The binder covers a compact surface on an AsnC family transcriptional regulator from Alphaproteobacteria, where a helix runs through a short loop into a strand, with a second loop lying alongside. The binder is a nanobody, and each chain is numbered sequentially rather than by an antibody convention.

Target sequence: MDPTNRRLLELLSENSRQSATALGKTLGLSRTAVQDRIAKLEYSGVIAGYTAVLNVQEEDIEALISVEILGRPCLPVLKSLKGLQGVIKVLSLAGAVDAVVWVKVPSTKALTQLVDKIAEDQRIGAVQSQVILNDL

Starting nanobody: QVQLVESGGGLVQAGGSLRLSCTASGRTSDIYKMAWFRQAPGKEREFLATVKWSSGSTYYMDSVKGRFTISRDKGKNTVYLQMDSLKPEDTAVYYCTAYSRSYQYYAYWGQGTQVTVSS

Modelled complex:
């Protein structure tokens, strides 16, 4: 990757709302050159999108749920976990813990209900949850 | 605290049948589901079948499906494993276990009962 594009991407990662003129001043480029570079990075998919970082107090609880699965194959169980409400991601793992499930739920009561729902599958041998205290 | 006591193991000829029993005592309200595992010498412990305590619904591993039947009697706090068409490969120590509601894993284990299937 060309060094100028790498620097442009770093600046955009810090603040994507900067004007092309401001980015050009930093990079030693014209406004038009910056716009062209950004357009090419978007078209190629190197810039996959933009998002807002919100400063909104969330009451939701996030947790990692470790799951042991009895028997094989694991995949049908993992797919059923992926479909449960509150599940953000399912990570299949090697070793004694067969998967970790990242969840976001509105309360500790909802977390308990989700753990119980996971345990309803007869192929589940263990379900252990760890509440995420901070995302640093 | 839950204690589990197995019975019904023994020596049987190939093609024969045995019925294992496992009685739970103590804080049995903590039991969500019960299961049977087995372990042959030099092998890893193998899950066989499970039954949900409240509904009685069952699940079987392919290795025993059609030959073994798990059931439970809530009034007696007992789970059973009916084993039919036994093969020498079924020789193992059989363990009863209970899945804890509070711990969310198979926390309670019996001491095991020996099943030996002679050819």
């Amino acid at each position: 990757m060309d060094p100028t594009n790498r620097r442009l991407l770093e600046l955009l990662s810090e603040n994507s709302r900067q004007s092309a003129t401001a980015l050009g001043k930093t990079l030693g480029l014209s406004r038009t050159a910056v716009q062209d570079r950004i357009a090419k990075l978007e078209y190629s998919g190197v810039i996959a999108g933009y998002t807002a970082v919100l400063n909104v107090q969330e009451e939701d609880i996030e947790a990692l749920i470790s799951v042991e699965i009895l028997g094989r194959p694991c995949l049908p169980v993992l797919k059923s976990l992926k479909g449960l409400q509150g599940v953000i991601k399912v990570l299949s793992l090697a070793g004694a813990v067969d998967a970790v499930v990242w969840v976001k739920v509105p309360s500790t009561k909802a977390l308990t209900q989700l753990v119980d729902k996971i345990a309803e599958d007869q192929r589940i041998g263990a379900v252990q949850s760890q509440v995420i205290l901070n995302d640093l | 605290q839950v204690q589990l006591v197995e019975s019904g193991g023994g020596l049987v000829q190939a093609g024969g049948s045995l019925r294992l029993s496992c009685t739970a005592s103590g804080r049995t309200s903590d039991i969500y589901k019960m299961a049977w595992f087995r372990q042959a010498p030099g092998k890893e412990r193998e899950f066989l079948a499970t039954v949900k305590w409240s509904s009685g619904s069952t699940y079987y591993m392919d290795s025993v499906k059609g030959r073994f039947t798990i059931s439970r009697d809530k009034g007696k706090n007992t789970v059973y494993l009916q084993m039919d068409s036994l093969k020498p490969e079924d020789t193992a120590v059989y363990y009863c276990t209970a899945y804890s509601r509070s711990y969310q894993y198979y926390a309670y284990w019996g001491q095991g009962t020996q099943v030996t299937v002679s050819s």

Every structure and binding outcome described here is computed, and none has been measured.

In the starting model, CDR1 meets the end of the target's helix, where the binder's Lys33 hydrogen-bonds to the backbone of target Ala119, Asp121 and Ile124. CDR2 gathers around target Gln122, and CDR3 follows the target strand from Gly125 to Val127. From the framework, Phe37 and Phe47 rest on target Leu70, and Met61 on target Gly71. Each round alters the template, meaning the best design so far, and is judged against it.

Round 1 changes the binder's glutamine 104 to asparagine. This CDR3 glutamine lies against target Val115 and Val127, hydrogen-bonds to Asp116 and pairs its backbone with that of Val127. The variant is predicted to bind more weakly and is set aside. Asn104 keeps the contacts with Val127 but loses Val115 and Asp116, probably because an amide one methylene shorter cannot reach from the strand to the helix.

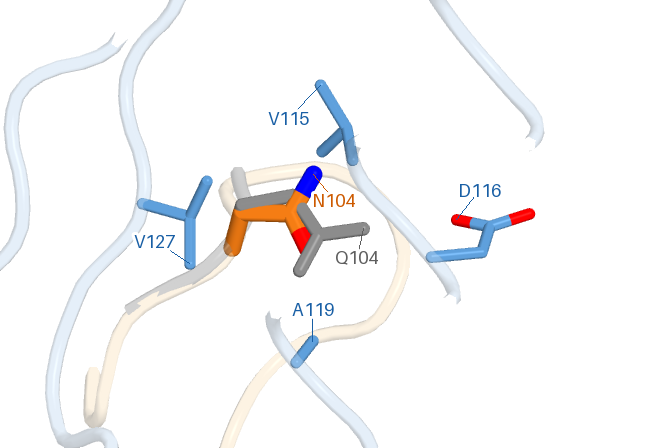
Glutamine 104 to asparagine, with the old side chain in gray, the new one in orange, and target Val115, Asp116, Ala119 and Val127 in blue. These views use one predicted model apiece and draw its polar contacts as dashes; the text counts only contacts that most of the models share.

Round 2 converts tyrosine 32 to aspartate in CDR1, removing a ring that rests on target Ala119 and Glu120. The modelled interface deteriorates sharply, and the nanobody can no longer be placed reliably. A likely cause is that the substitution gives up packing surface while bringing a negative charge toward the target's acidic Asp116 and Glu120.

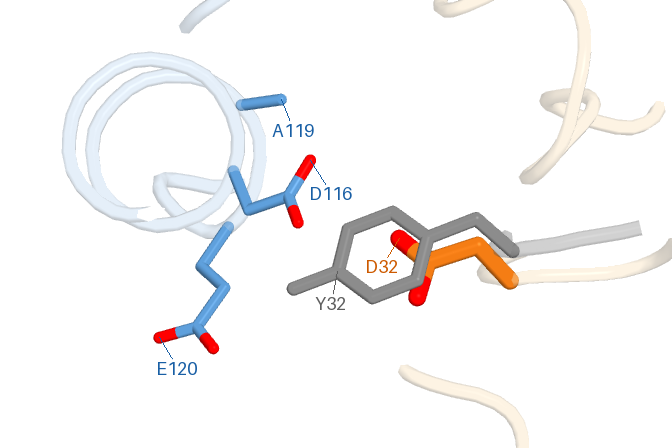
Tyrosine 32 to aspartate, beside target Asp116, Ala119 and Glu120.

Round 3 combines tyrosine 59 to threonine in CDR2 with tyrosine 105 to phenylalanine in CDR3. Tyr59 lies against target Gln122 and Arg123, and Tyr105 against target Ala126. The pair comes out far behind in the prediction, with no dependable binding geometry. Threonine removes a whole ring and phenylalanine only a hydroxyl, which makes position 59 the more natural suspect, but the effects are not separated.

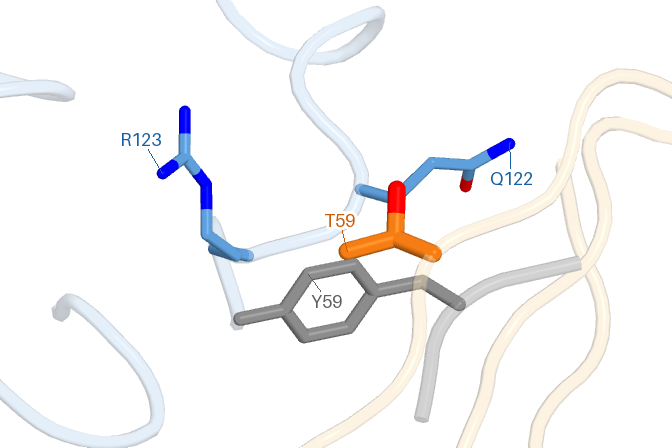
Tyrosine 59 to threonine, with target Gln122 and Arg123.

In round 4 the substitution is threonine 58 to lysine, at a CDR2 position that only grazes target Gln122. It is predicted to diminish binding greatly. Lys58 makes the same marginal contact, so the contacts do not explain the loss.

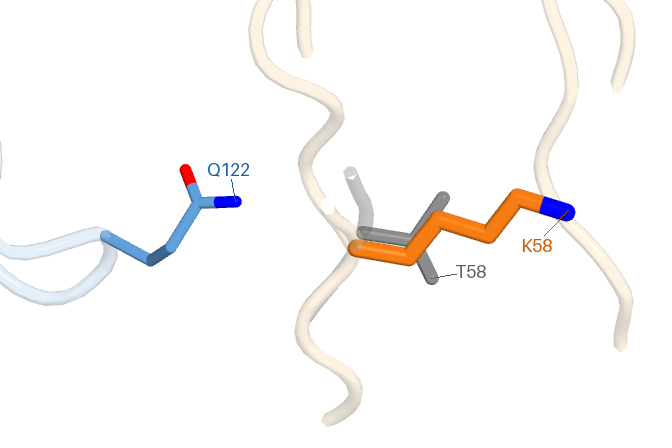
Threonine 58 to lysine, near target Gln122.

Round 5 takes threonine 50 to aspartate, also in CDR2, where the threonine sits against target Gln122. This variant is predicted to bind far more weakly, and its position on the target becomes uncertain. A carboxylate is costly to withdraw from water, and it may find no compensating partner here.

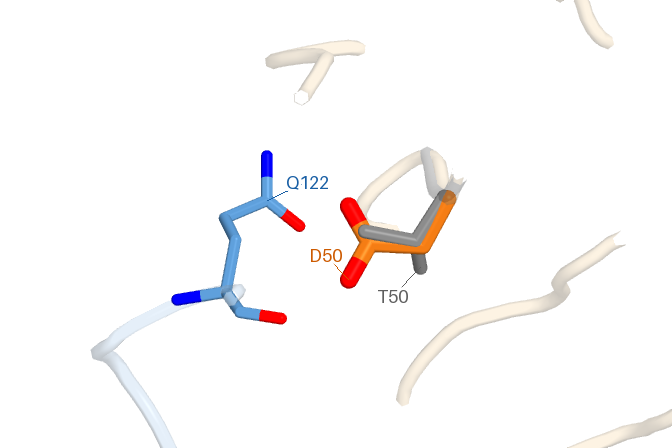
Threonine 50 to aspartate, laid onto the template's pose beside target Gln122.

Round 6 changes threonine 50 to leucine, putting a hydrocarbon in place of the small polar side chain that meets target Gln122. The modelled interface again deteriorates severely, leaving no trustworthy arrangement of the chains. Since leucine is neutral, charge cannot be the whole difficulty at this position; added bulk or the loss of threonine's hydroxyl and branched shape may matter.

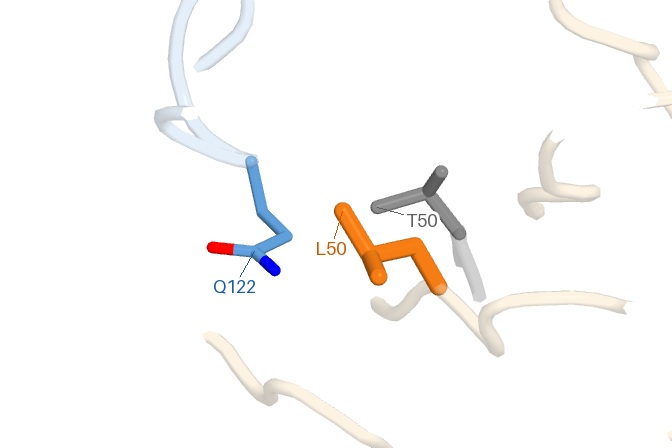
Threonine 50 to leucine, with target Gln122.

Round 7 pairs serine 57 to aspartate with glutamine 104 to asparagine. Ser57, in CDR2, hydrogen-bonds to target Gln122 through both backbone and side chain, while Gln104 spans target Val115, Asp116 and Val127. The combination comes out behind in the prediction. Asp57 retains only the backbone bond, and Asn104 holds only Val127. The asparagine alone causes a similar setback in round 1, so it may account for this one.

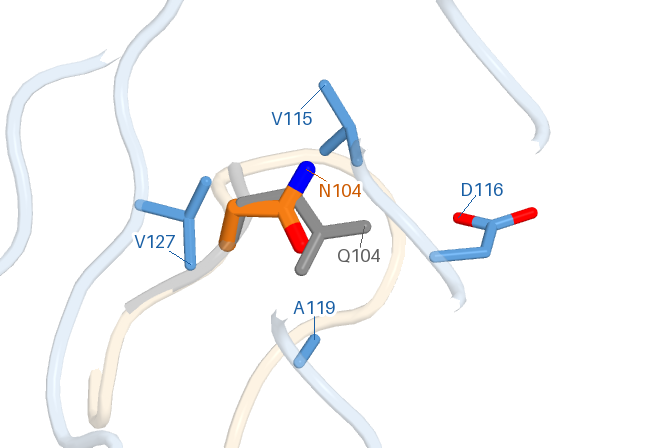
Glutamine 104 to asparagine, among target Val115, Asp116, Ala119 and Val127.

Round 8 returns to the binder's contact with target Gln122, changing threonine 50 to histidine. Predicted binding is much weaker, and no reliable complex emerges. An acid, an aliphatic chain and a polar ring have now all fared badly here, suggesting a space closely fitted to threonine.

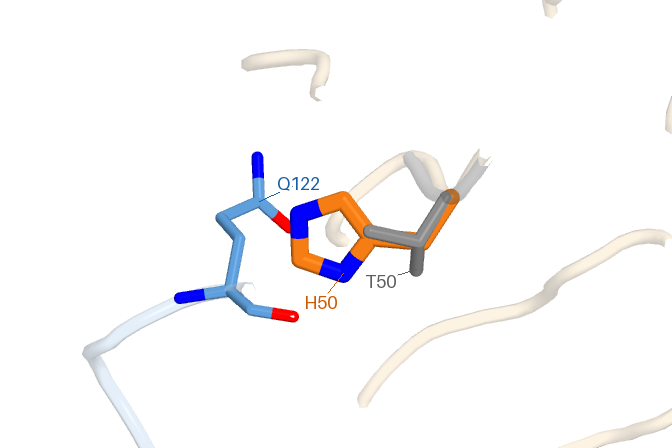
Threonine 50 to histidine, superposed on the template's pose next to target Gln122.

Round 9 converts tyrosine 103 to arginine, at a CDR3 position that just brushes target Val127. The variant comes out about level in the prediction, and the starting design remains the template. Arg103 is equally peripheral, which probably explains why so different a side chain is tolerated.

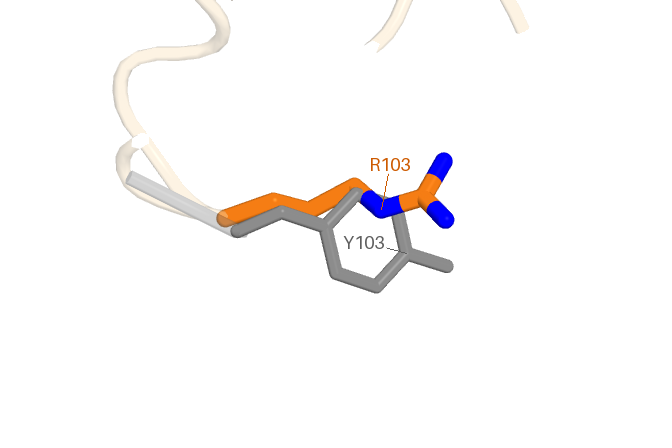
Tyrosine 103 to arginine, with no target residue close enough to be drawn.

Round 10 changes tyrosine 99 to tryptophan in CDR3, where the tyrosine contacts target Ala119 and Gly125. The substitution is predicted to diminish binding heavily, and the model gives no credible placement. With such small target residues, the ring presumably lies close to the main chain, leaving little room for the larger indole.

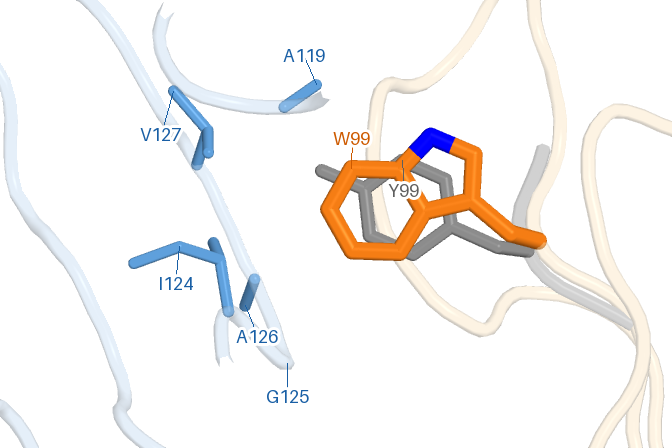
Tyrosine 99 to tryptophan, with target Ala119 and Ile124 through Val127.

Round 11 joins lysine 52 to arginine with glutamine 104 to asparagine. In CDR2, Lys52 hydrogen-bonds to the backbone of target Glu120 and lies against Glu120 and Gln122; Gln104 engages target Val115, Asp116 and Val127. The modelled interface deteriorates. Arg52 preserves the Glu120 contacts but leaves Gln122, and Asn104 again lets go of the helix. The asparagine could explain the result, with no sign that arginine compensates.

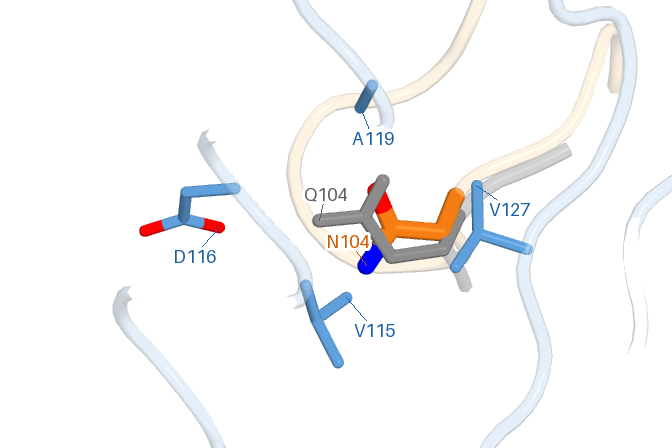
Glutamine 104 to asparagine, shown with target Val115, Asp116, Ala119 and Val127.

Round 12 takes tyrosine 32 to lysine, replacing the CDR1 ring that covers target Ala119 and Glu120. The variant is predicted to bind more tightly and becomes the template. Lys32 touches the same residues, so an aromatic ring is not required. Its methylene chain probably supplies the packing while its positive charge complements target Asp116 and Glu120, a reading that also fits the large loss with aspartate.

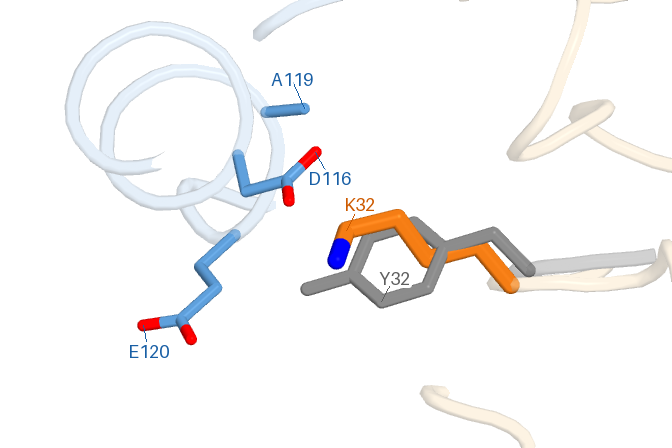
Tyrosine 32 to lysine, beside target Asp116, Ala119 and Glu120.

Round 13 introduces tyrosine 59 to valine and tyrosine 105 to proline. The former tyrosine lies on the target loop at Arg123, the latter on target Ala126. The design falls far behind the new template in the prediction and lacks a well-defined docking. As in round 3, position 59 loses its ring, while proline may also distort the CDR3 backbone along the target strand. Either could be responsible.

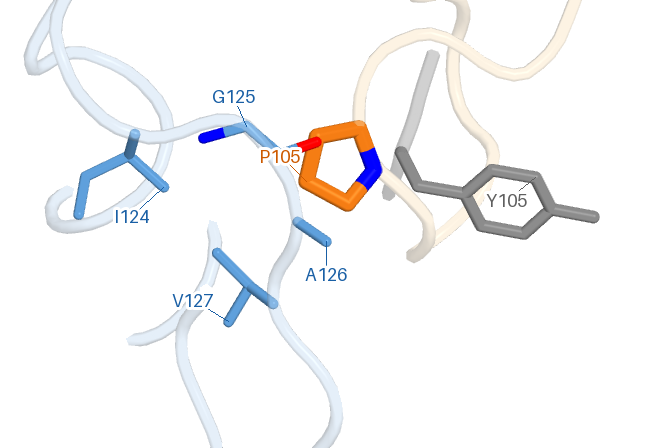
Tyrosine 105 to proline, laid onto the template's pose along target Ile124, Gly125, Ala126 and Val127.

Round 14 applies glutamine 104 to asparagine to the template carrying Lys32, in which the glutamine still bridges target Val115, Asp116 and Val127. Once more the variant is predicted to bind more weakly. Only the Val127 contacts survive, reinforcing the inference that this position needs glutamine's reach.

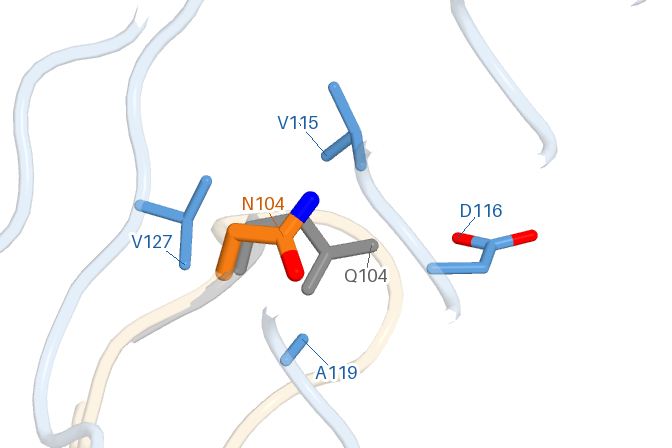
Glutamine 104 to asparagine, near target Val115, Asp116, Ala119 and Val127.

Round 15 alters CDR2 with lysine 52 to serine and serine 57 to aspartate. In this template, Lys52 bonds to the backbone of target Glu120 and leans on Gln122, while Ser57 bonds to Gln122 through its own backbone. The modelled interface improves, and both substitutions are carried forward.

Ser52 gives up the Glu120 bond and scarcely reaches Gln122, whereas Asp57 keeps the backbone bond. Elsewhere, the binder's Lys32 gains a hydrogen bond to the backbone of target Asp116, and Tyr59 takes over from Met61 against target Gly71. A smaller, less positive CDR2 may let the nanobody settle more favorably, although neither substitution can be credited alone.

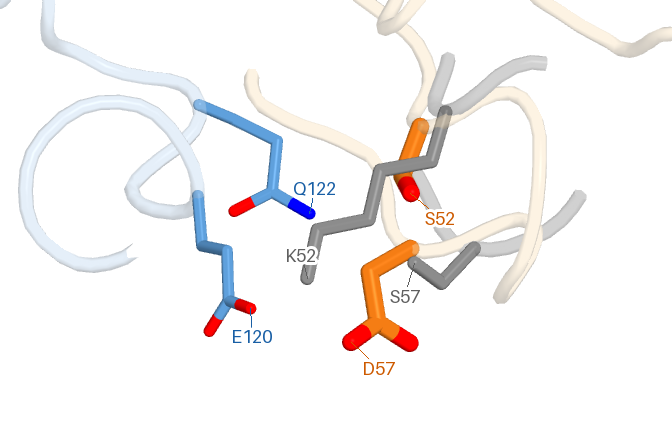
Lysine 52 to serine and serine 57 to aspartate, with target Glu120 and Gln122.

Round 16 changes tyrosine 105 to arginine and tyrosine 106 to asparagine in CDR3. Tyr105 contacts target Ala126, and Tyr106 lies across target Leu70 and Gly125. Together they are predicted to diminish binding greatly, and the nanobody shifts on the target.

Arg105 now touches target Ala119 and Val127 and bonds to their backbones, but Asn106 finds no lasting contact. The binder's Thr50 gains a bond to the backbone of target Gln122 and Tyr99 reaches target Ala126, while Lys32 loses its hold on target Asp116, Ala119 and Glu120. The new hydrogen bonds apparently do not repay the loss of the Tyr106 ring and of these helix contacts.

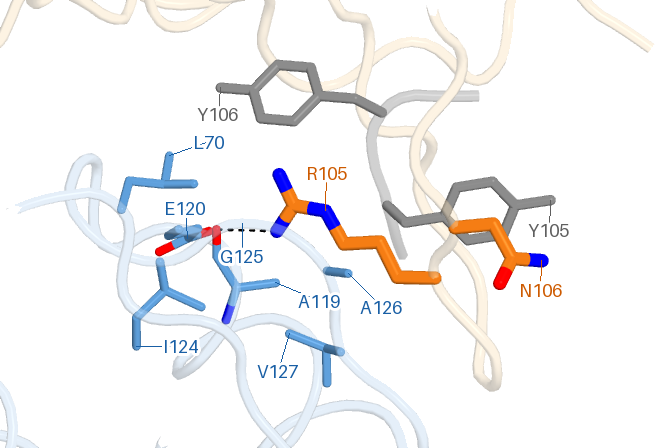
Tyrosine 105 to arginine and tyrosine 106 to asparagine, with target Leu70, Ala119, Glu120 and Ile124 through Val127.

Round 17 couples threonine 50 to leucine with glutamine 104 to lysine, altering the residues that meet target Gln122 and the target's Val115, Asp116 and Val127, respectively. The variant comes out far behind in the prediction, and its binding mode is unresolved. Leucine alone is similarly damaging in round 6, so little can be inferred about lysine at position 104.

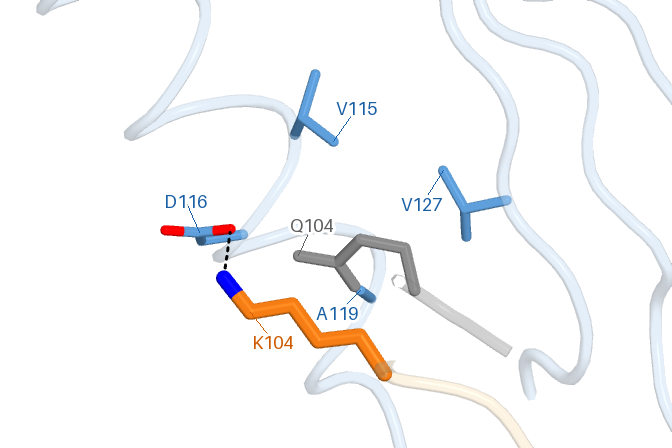
Glutamine 104 to lysine, with target Val115, Asp116, Ala119 and Val127.

Round 18 combines tyrosine 59 to phenylalanine with tyrosine 105 to arginine. In the template, Tyr59 rests on target Gly71 and Arg123, and Tyr105 on target Ala126. The pair is predicted to boost binding and enters the template.

Phe59 lies against target Gln122 and Arg123, and Arg105 maintains the Ala126 contact. The binder's Met61 returns to target Gly71, and Tyr106 gains a main-chain hydrogen bond with target Gly125. Unlike threonine and valine, phenylalanine preserves the ring at position 59, though the gain cannot be assigned to either substitution. Because Arg105 is accommodated here, the loss in round 16 probably involves the removal of Tyr106.

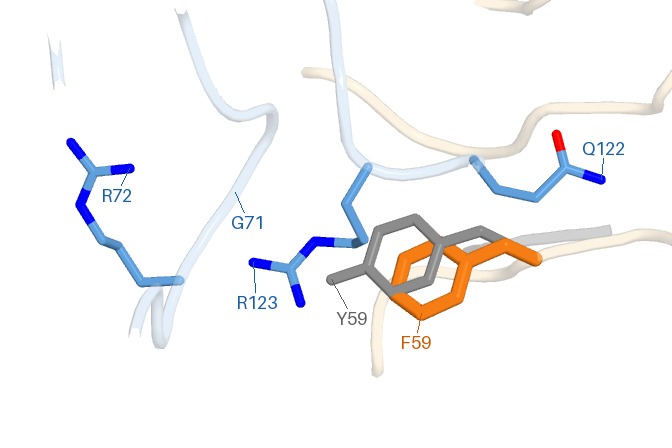
Tyrosine 59 to phenylalanine, with target Gly71, Arg72, Gln122 and Arg123.

This template is the best design overall. It differs from the start by Lys32, Ser52, Asp57, Phe59 and Arg105, has a confidently modelled interface, and is predicted to bind far more tightly than the starting nanobody.

Final nanobody: QVQLVESGGGLVQAGGSLRLSCTASGRTSDIKKMAWFRQAPGKEREFLATVSWSSGDTFYMDSVKGRFTISRDKGKNTVYLQMDSLKPEDTAVYYCTAYSRSYQRYAYWGQGTQVTVSS

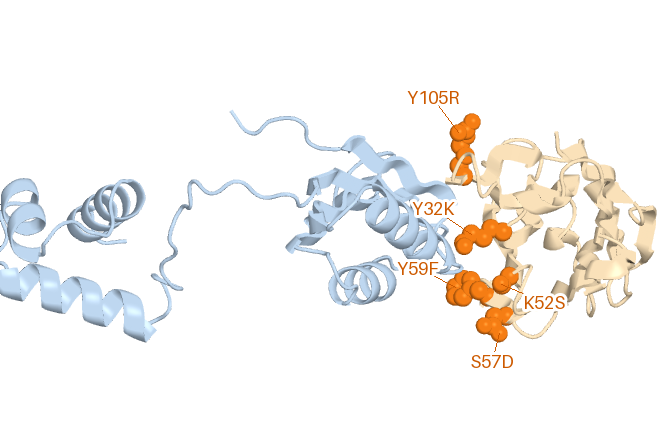
The whole final complex, with the target in pale blue, the binder in pale orange and the side chains that differ from the start as orange spheres.

The predictions favor a binder that holds the target's helix, loops and strand together. At the acidic helix, they prefer a long, positive side chain at binder position 32, next to Lys33 and its bonds to the target backbone. Along the strand, they favor Gln104, long enough to reach target Val115 and Asp116, with tyrosine at 99 and probably at 106. Around target Gln122, they favor threonine at 50 and apparently an aromatic ring at 59. Ser52 with Asp57, and Phe59 with Arg105, are supported as pairs. The binder's Lys33, Phe37, Phe47 and Met61 also carry the modelled interface, but no alternatives to them are tested.

The predictions argue against aspartate at binder position 32, a shortened amide at 104, a larger ring at 99, lysine at 58, and aspartate, leucine or histidine at 50. Peripheral position 103 accepts arginine without evident gain or loss, whereas close to the target's backbone the favored side chains appear to be those whose length and bulk fit the available space.